User: What is the target, and where does the binder sit on it?

Model: It is an acetyltransferase family protein from Carnobacterium. The modelled site spans helices, loops and a little strand, mixing tyrosines with charged side chains. Every structure here is computed, and every verdict on binding is a prediction drawn from the modelled interface, not a measurement.

User: The target sequence is: MNQISLKEVTKENIEDILQLQVKESQKSFVATTSKSLAYAYVSRDAVSPYGIYEEEQLIGYVSLIFDENDQMYNIWHFLIDAKYQGYGYGKKAMRAVMYNIREKAYGLTNTVALGVDLNNKLAIHLYEEFGFIDSGETDDDGELIMLCKI

The starting minibinder is: SLITKATVYLFKDGEEIAEVKVYQDSEDGLFYVDNDVDNLKALEYFEGFDTNKVFKTLKEAGEALGKVVSRNDLVVEGYGELFDEFYSYLNN

This is the structural model for those sequences.
């Protein structure tokens, strides 16, 4: 089984990360990496952006947040490039993301949150497999908030 | 929520190349076909297959995967509540 890793965004990989694209049918569900990195820049004390790799191959992107007010972790912008979708990389990447959060957890919370478009049924199903449950609430953008204890 | 209705295994030359889940949404009855492969080599078999496509019927879902199966001469095994019916559509 090939190993999935999260790597920081650097001068060496940023151009490749900026070129990541989801399928056309998914563009309404997730921000572009350029927009995500812009948000990470202005919130750099809390937001950590990563490239997702299988060995040396960039396959996706995720930004992670620690929310100081609620003291929980957020999976914010999670995507797998269209070329690598439908092949189990979403599940493997999510496993690596959850491992990263558990390894780097600090503070008092054991909760991870994410927002997801309620029409993105496959993503919701994936998150349920990792123990995320519907919180019954939506965020300011109208996305379903799901929660998982770690 | 999506409910698994069939689990499908695809083989090439005796080697398993993919596990495919056939889901049905319990709320609207629509079908999804999602595949799980362990390596980049297997991606080529699924060229043109859209895992985000929603299917109105099991037949449409089976015909879509059937193109992948037929094009690559894959062997199909599986189980589940709807597997036998799904399988019947793979070969048409």
């Amino acid at each position: 089984m090939n190993q999935i890793s999260l790597k920081e965004v650097t001068k060496e990989n940023i151009e490749d990360i900026l070129q990541l694209q989801v399928k056309e049918s998914q563009k309404s569900f997730v921000a572009t990496t350029s927009k995500s990195l812009a948000y990470a820049y202005v919130s750099r004390d809390a937001v950590s952006p990563y490239g997702i790799y299988e060995e040396e191959q960039l396959i996706g992107y995720v930004s992670l947040i620690f929310d100081e007010n609620d003291q929980m972790y957020n999976i914010w912008h999670f995507l797998i490039d269209a070329k690598y979708q439908g092949y189990g990389y979403g599940k493997k990447a999510m496993r690596a993301v959850m491992y990263n959060i558990r390894e780097k957890a600090y503070g008092l919370t054991n909760t991870v949150a994410l927002g997801v478009d309620l029409n993105n049924k496959l993503a919701i199903h994936l998150y349920e497999e990792f123990g995320f449950i519907d919180s019954g609430e939506t965020d300011d953008d109208g996305e379903l908030i799901m929660l998982c204890k770690i | 929520s999506l409910i698994t209705k069939a689990t499908v295994y695809l083989f090439k030359d005796g080697e398993e190349i993919a596990e495919v889940k056939v889901y049905q949404d319990s709320e609207d009855g629509l079908f999804y076909v999602d595949n799980d492969v362990d390596n980049l080599k297997a991606l080529e078999y699924f060229e043109g297959f859209d895992t985000n496509k929603v299917f109105k019927t099991l037949k449409e879902a089976g015909e879509a995967l059937g193109k992948v199966v037929s094009r690559n001469d894959l062997v199909v095994e599986g189980y589940g509540e709807l597997f036998d019916e799904f399988y019947s559509y793979l070969n048409n």

Each design is built on and compared with the best so far, the incumbent. What does V37Q do in the binder's third strand?

Model: Predicted binding is essentially unchanged. The binder has no reliable placement with either valine or the longer, polar glutamine, so there are no contacts to compare. The start remains the incumbent.

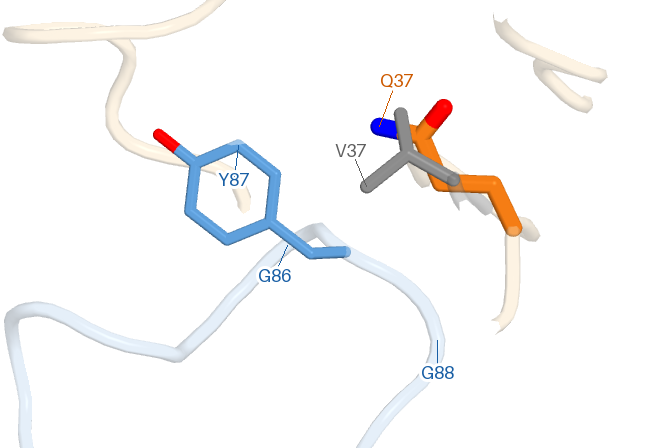
V37Q near target Gly86, Tyr87 and Gly88, with the old side chain gray, the new one orange and target residues blue. Only one of the repeated predictions is pictured each time, with dashes for its possible hydrogen bonds; only those that persist from model to model count as bonds in the text.

User: And L2P, in the first strand?

Model: It reduces predicted binding. Neither version is placed with confidence, so contacts cannot say why. Proline lacks a backbone amide hydrogen and may disturb the strand.

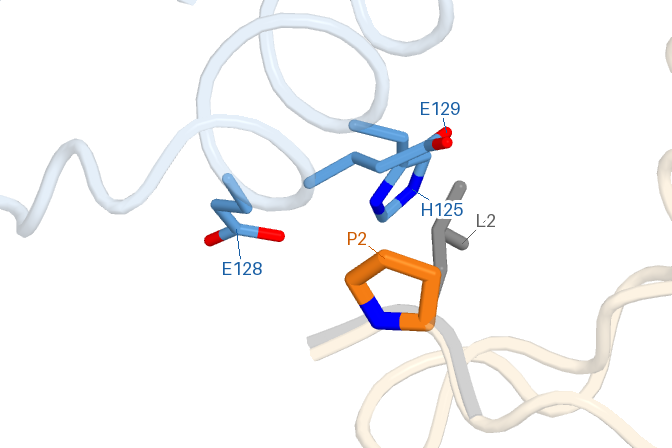
L2P near target His125, Glu128 and Glu129, with the old binder laid onto the new pose.

User: What about the loop substitution N52D?

Model: Predicted binding is improved, and this design becomes the incumbent. The previously uncertain pose is now well defined, with binder Asp52 forming a salt bridge to target Lys23. Aspartate is close to asparagine in shape, so the added negative charge probably helps locate the binder.

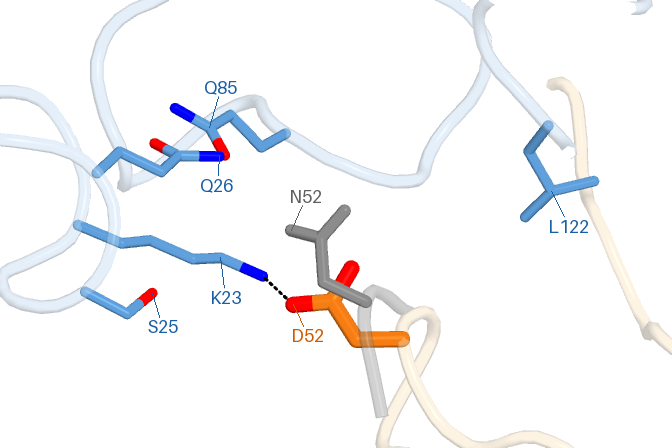
N52D with target Lys23, Ser25, Gln26 and Gln85.

User: How does L40E fare in the first helix?

Model: Predicted binding is reduced. Binder Leu40 rests against target Glu54, Gln57, Tyr84 and Tyr89, and its backbone hydrogen bonds to Tyr89. With glutamate the pose becomes uncertain, plausibly because Glu54 repels another acid.

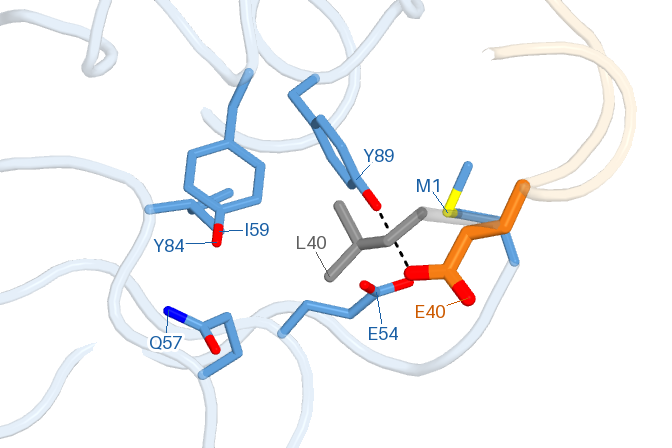
L40E among target Glu54, Gln57, Tyr84 and Tyr89.

User: What follows from Y23K, in the second strand?

Model: Predicted binding stays about level, so the incumbent stands. Binder Tyr23 lies against target Leu122 and His125, whereas lysine finds no lasting partner. Binder Leu2 also loses contact with target Lys121 and Leu122 and its hydrogen bond to His125, while binder Leu40 picks up target Ile59. The aromatic ring appears dispensable.

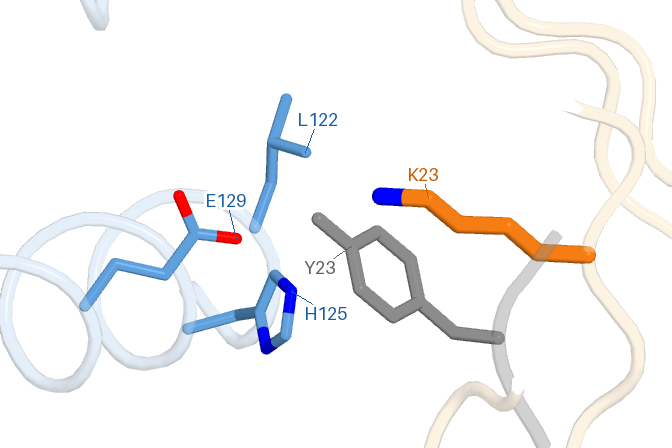
Y23K beside target Leu122, His125 and Glu129.

User: And L43N, in the first helix?

Model: This design has reduced predicted binding. Binder Leu43 nestles against target Tyr84 and Tyr87, and with asparagine no dependable pose emerges. A small polar amide is probably a poor match for those rings.

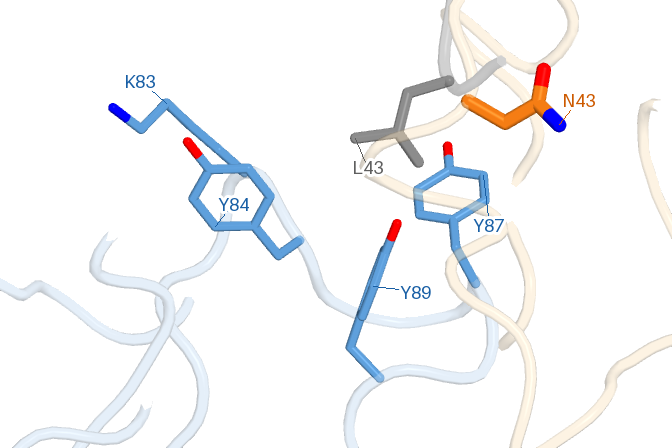
L43N laid onto the earlier design's pose, near target Tyr84, Tyr87 and Tyr89.

User: What about L43F at the same position?

Model: Predicted binding is again reduced. Leucine's fit against the tyrosines gives way to an uncertain placement. Phenylalanine is also hydrophobic, which suggests that size and shape matter too.

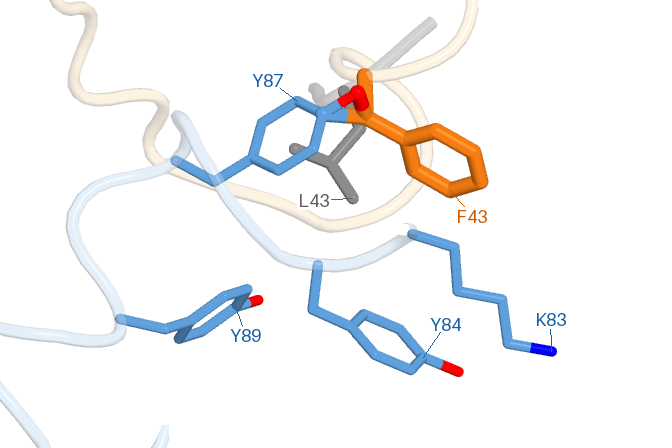
L43F with target Lys83, Tyr84, Tyr87 and Tyr89.

User: And L43D?

Model: Here predicted binding is greatly reduced, and the pose is again unresolved. Aspartate removes leucine's nonpolar surface and would put a charge against the tyrosines, where shedding its water is likely costly. The incumbent keeps Leu43.

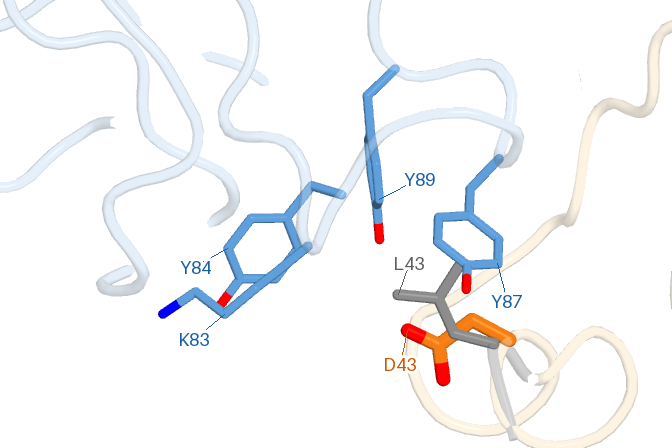
L43D with target Lys83, Tyr84, Tyr87 and Tyr89.

User: Back in the third strand, what does V37F do?

Model: It sharply reduces predicted binding. In the incumbent, Val37 makes a backbone-to-backbone hydrogen bond with target Tyr87, sits against Tyr87 and Tyr89, and hydrogen bonds through its backbone to target Lys92. Phenylalanine leaves the binder without a clear placement, perhaps because its rigid ring obstructs that close approach. Flexible glutamine was neutral here, but in a design with no settled pose to lose.

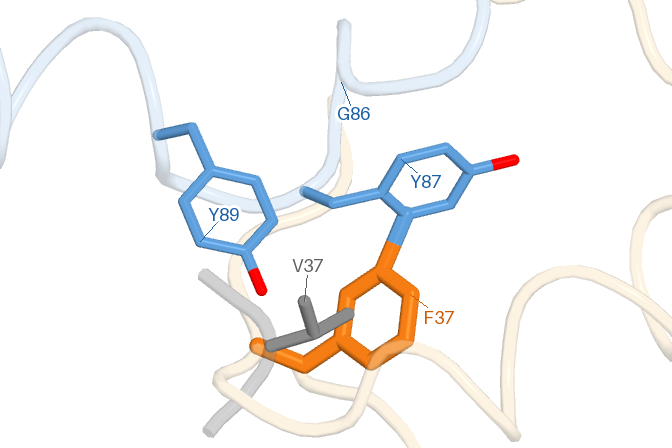
V37F near target Gly86, Tyr87 and Tyr89.

User: How about N39I, in the loop just after it?

Model: Predicted binding is strongly reduced. Binder Asn39 only grazes target Asn2, Glu54 and Tyr89, so its contacts do not explain why the pose turns uncertain with isoleucine. The loop may need a backbone shape that asparagine adopts more easily than a beta-branched residue.

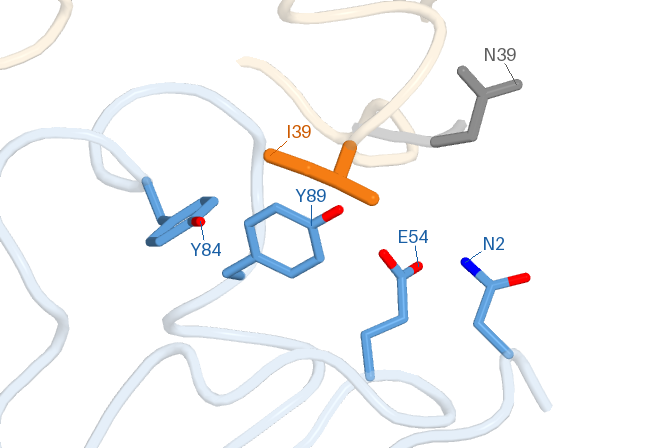
N39I near target Asn2, Glu54, Tyr84 and Tyr89.

User: What happens with F49A, also in a loop?

Model: There is no appreciable change in predicted binding, and the incumbent stays. Binder Phe49 only brushes target Tyr87, and alanine holds no contact. Elsewhere, binder Glu27 and Asp36 gain salt bridges to target Lys121 and Lys91 respectively, and binder Lys53 meets target Gly86. Meanwhile binder Thr51 leaves target Gly86 and Tyr87, and binder Leu2 loses its hydrogen bond to target His125. These shifts may cancel out.

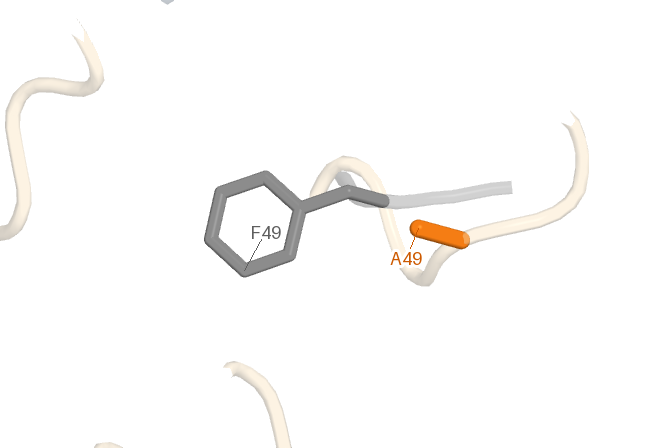
F49A with the old binder laid onto the new pose and no target residue close enough to draw.

User: What does L40R do in the first helix?

Model: Predicted binding is greatly improved. Like leucine, binder Arg40 lies against target Glu54, Gln57 and Tyr84 and keeps the backbone hydrogen bond to Tyr89. It adds a salt bridge to Glu54 and a hydrogen bond to that residue's backbone, though packing against Tyr89 and the hydrogen bond from binder Leu2 to target His125 drop away. Given the opposite result with glutamate, charge pairing is the likely reason. The new incumbent carries N52D and L40R.

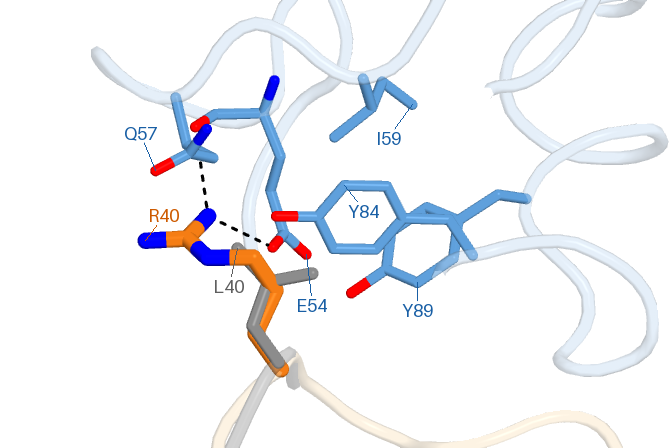
L40R among target Glu54, Gln57, Tyr84 and Tyr89.

User: And the loop substitution D52L?

Model: It brings a large reduction in predicted binding. Binder Asp52 both touches target Lys23 and pairs with its charge. Leucine cannot form that salt bridge, and the pose is unreliable, as it was with asparagine. Both results point to a need for negative charge here.

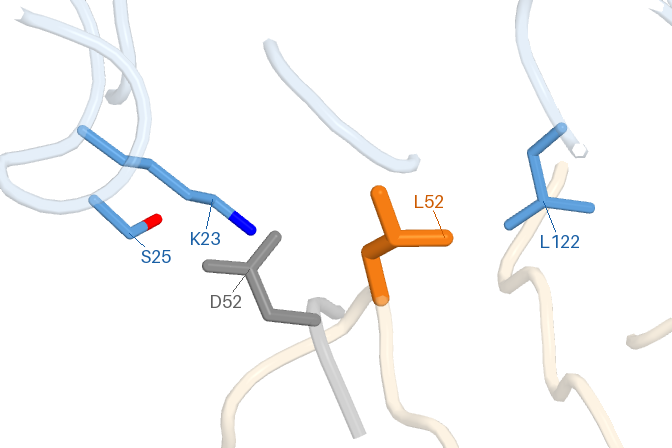
D52L near target Lys23, Ser25 and Leu122.

User: What about D38A, in the loop after the third strand?

Model: Predicted binding is improved. Binder Asp38 only skims target Met1 and Asn2, and alanine has no persistent contact, so the contacts offer little explanation. Dropping an unpaired charge at the interface edge may help. D38A joins N52D and L40R in the incumbent.

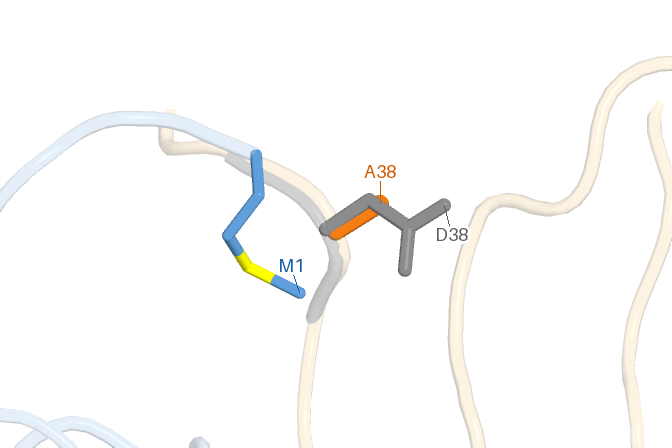
D38A beside target Met1.

User: How does D36S fare in the third strand?

Model: It leaves predicted binding much the same and is not carried forward. Binder Asp36 contacts target Gly88 and forms a salt bridge with Lys92, while serine just reaches Tyr87 and Gly88. That bridge seems to contribute little, perhaps because water competes for both charges.

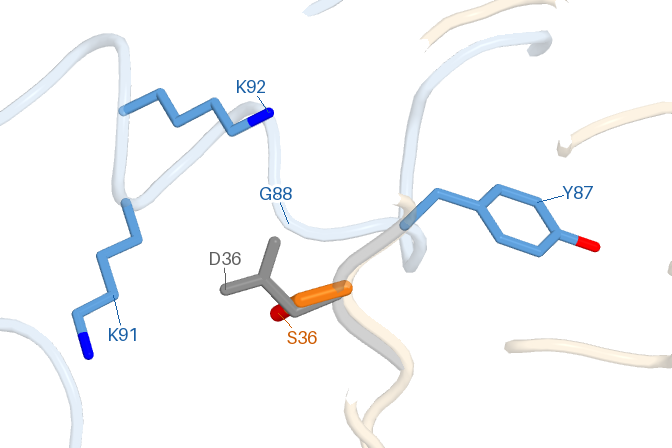
D36S with target Tyr87, Gly88, Lys91 and Lys92.

User: And Y23D, in the second strand?

Model: Predicted binding is markedly reduced. Aspartate gives up tyrosine's contacts with target Leu122 and His125, and binder Leu2 parts from target Lys121 and Leu122. Lysine lost those too without penalty, so the cause may be the negative charge near target Glu129. In addition, binder Tyr32 loses target Lys121, and binder Lys21 comes close to the like-charged target Lys91.

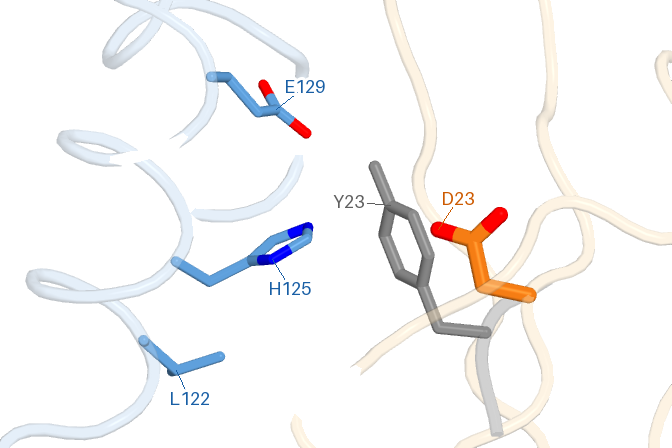
Y23D beside target Leu122, His125 and Glu129.

User: What does D25N do, further along that strand?

Model: It greatly reduces predicted binding. Binder Asp25 forms a salt bridge with target Lys121, which asparagine scarcely contacts. The side chains are similar in size, so the lost charge is the probable cause.

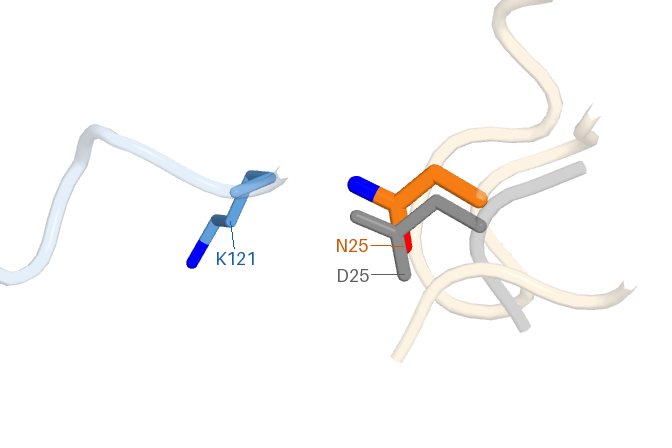
D25N beside target Lys121.

User: Which design is best overall?

Model: The one carrying D38A, L40R and N52D, with a confidently modelled interface and predicted binding greatly improved over the start. Its sequence is: SLITKATVYLFKDGEEIAEVKVYQDSEDGLFYVDNDVANRKALEYFEGFDTDKVFKTLKEAGEALGKVVSRNDLVVEGYGELFDEFYSYLNN

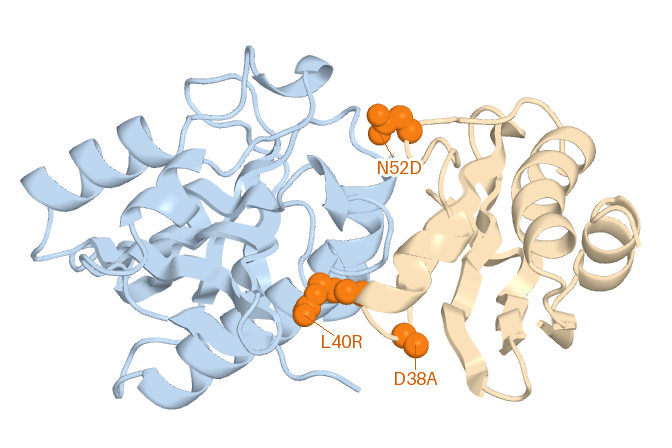
The whole final complex, with the target pale blue, the binder pale orange and side chains that differ from the start as orange spheres.

User: So what does this target want from a binder?

Model: The predictions favor a snug nonpolar center flanked by matched charges. Binder Val37 and Leu43 cover the patch formed by target Tyr84, Tyr87 and Tyr89, where modest aliphatic side chains fit, and the third strand pairs its backbone with target Tyr87 and Gly88. Around this, they favor arginine at binder position 40 for target Glu54, aspartate at 52 for target Lys23, and aspartate at 25 for target Lys121. In the binder's loop, Ala38 and Asn39 are preferred despite little direct contact.

Y23K, D36S and F49A are each tolerated, so not every modelled contact is essential. The predictions disfavor acids at binder positions 23, 40 and 43, loss of charge at 25 or 52, phenylalanine at 37 or 43, asparagine at 43, isoleucine at 39 and proline at 2.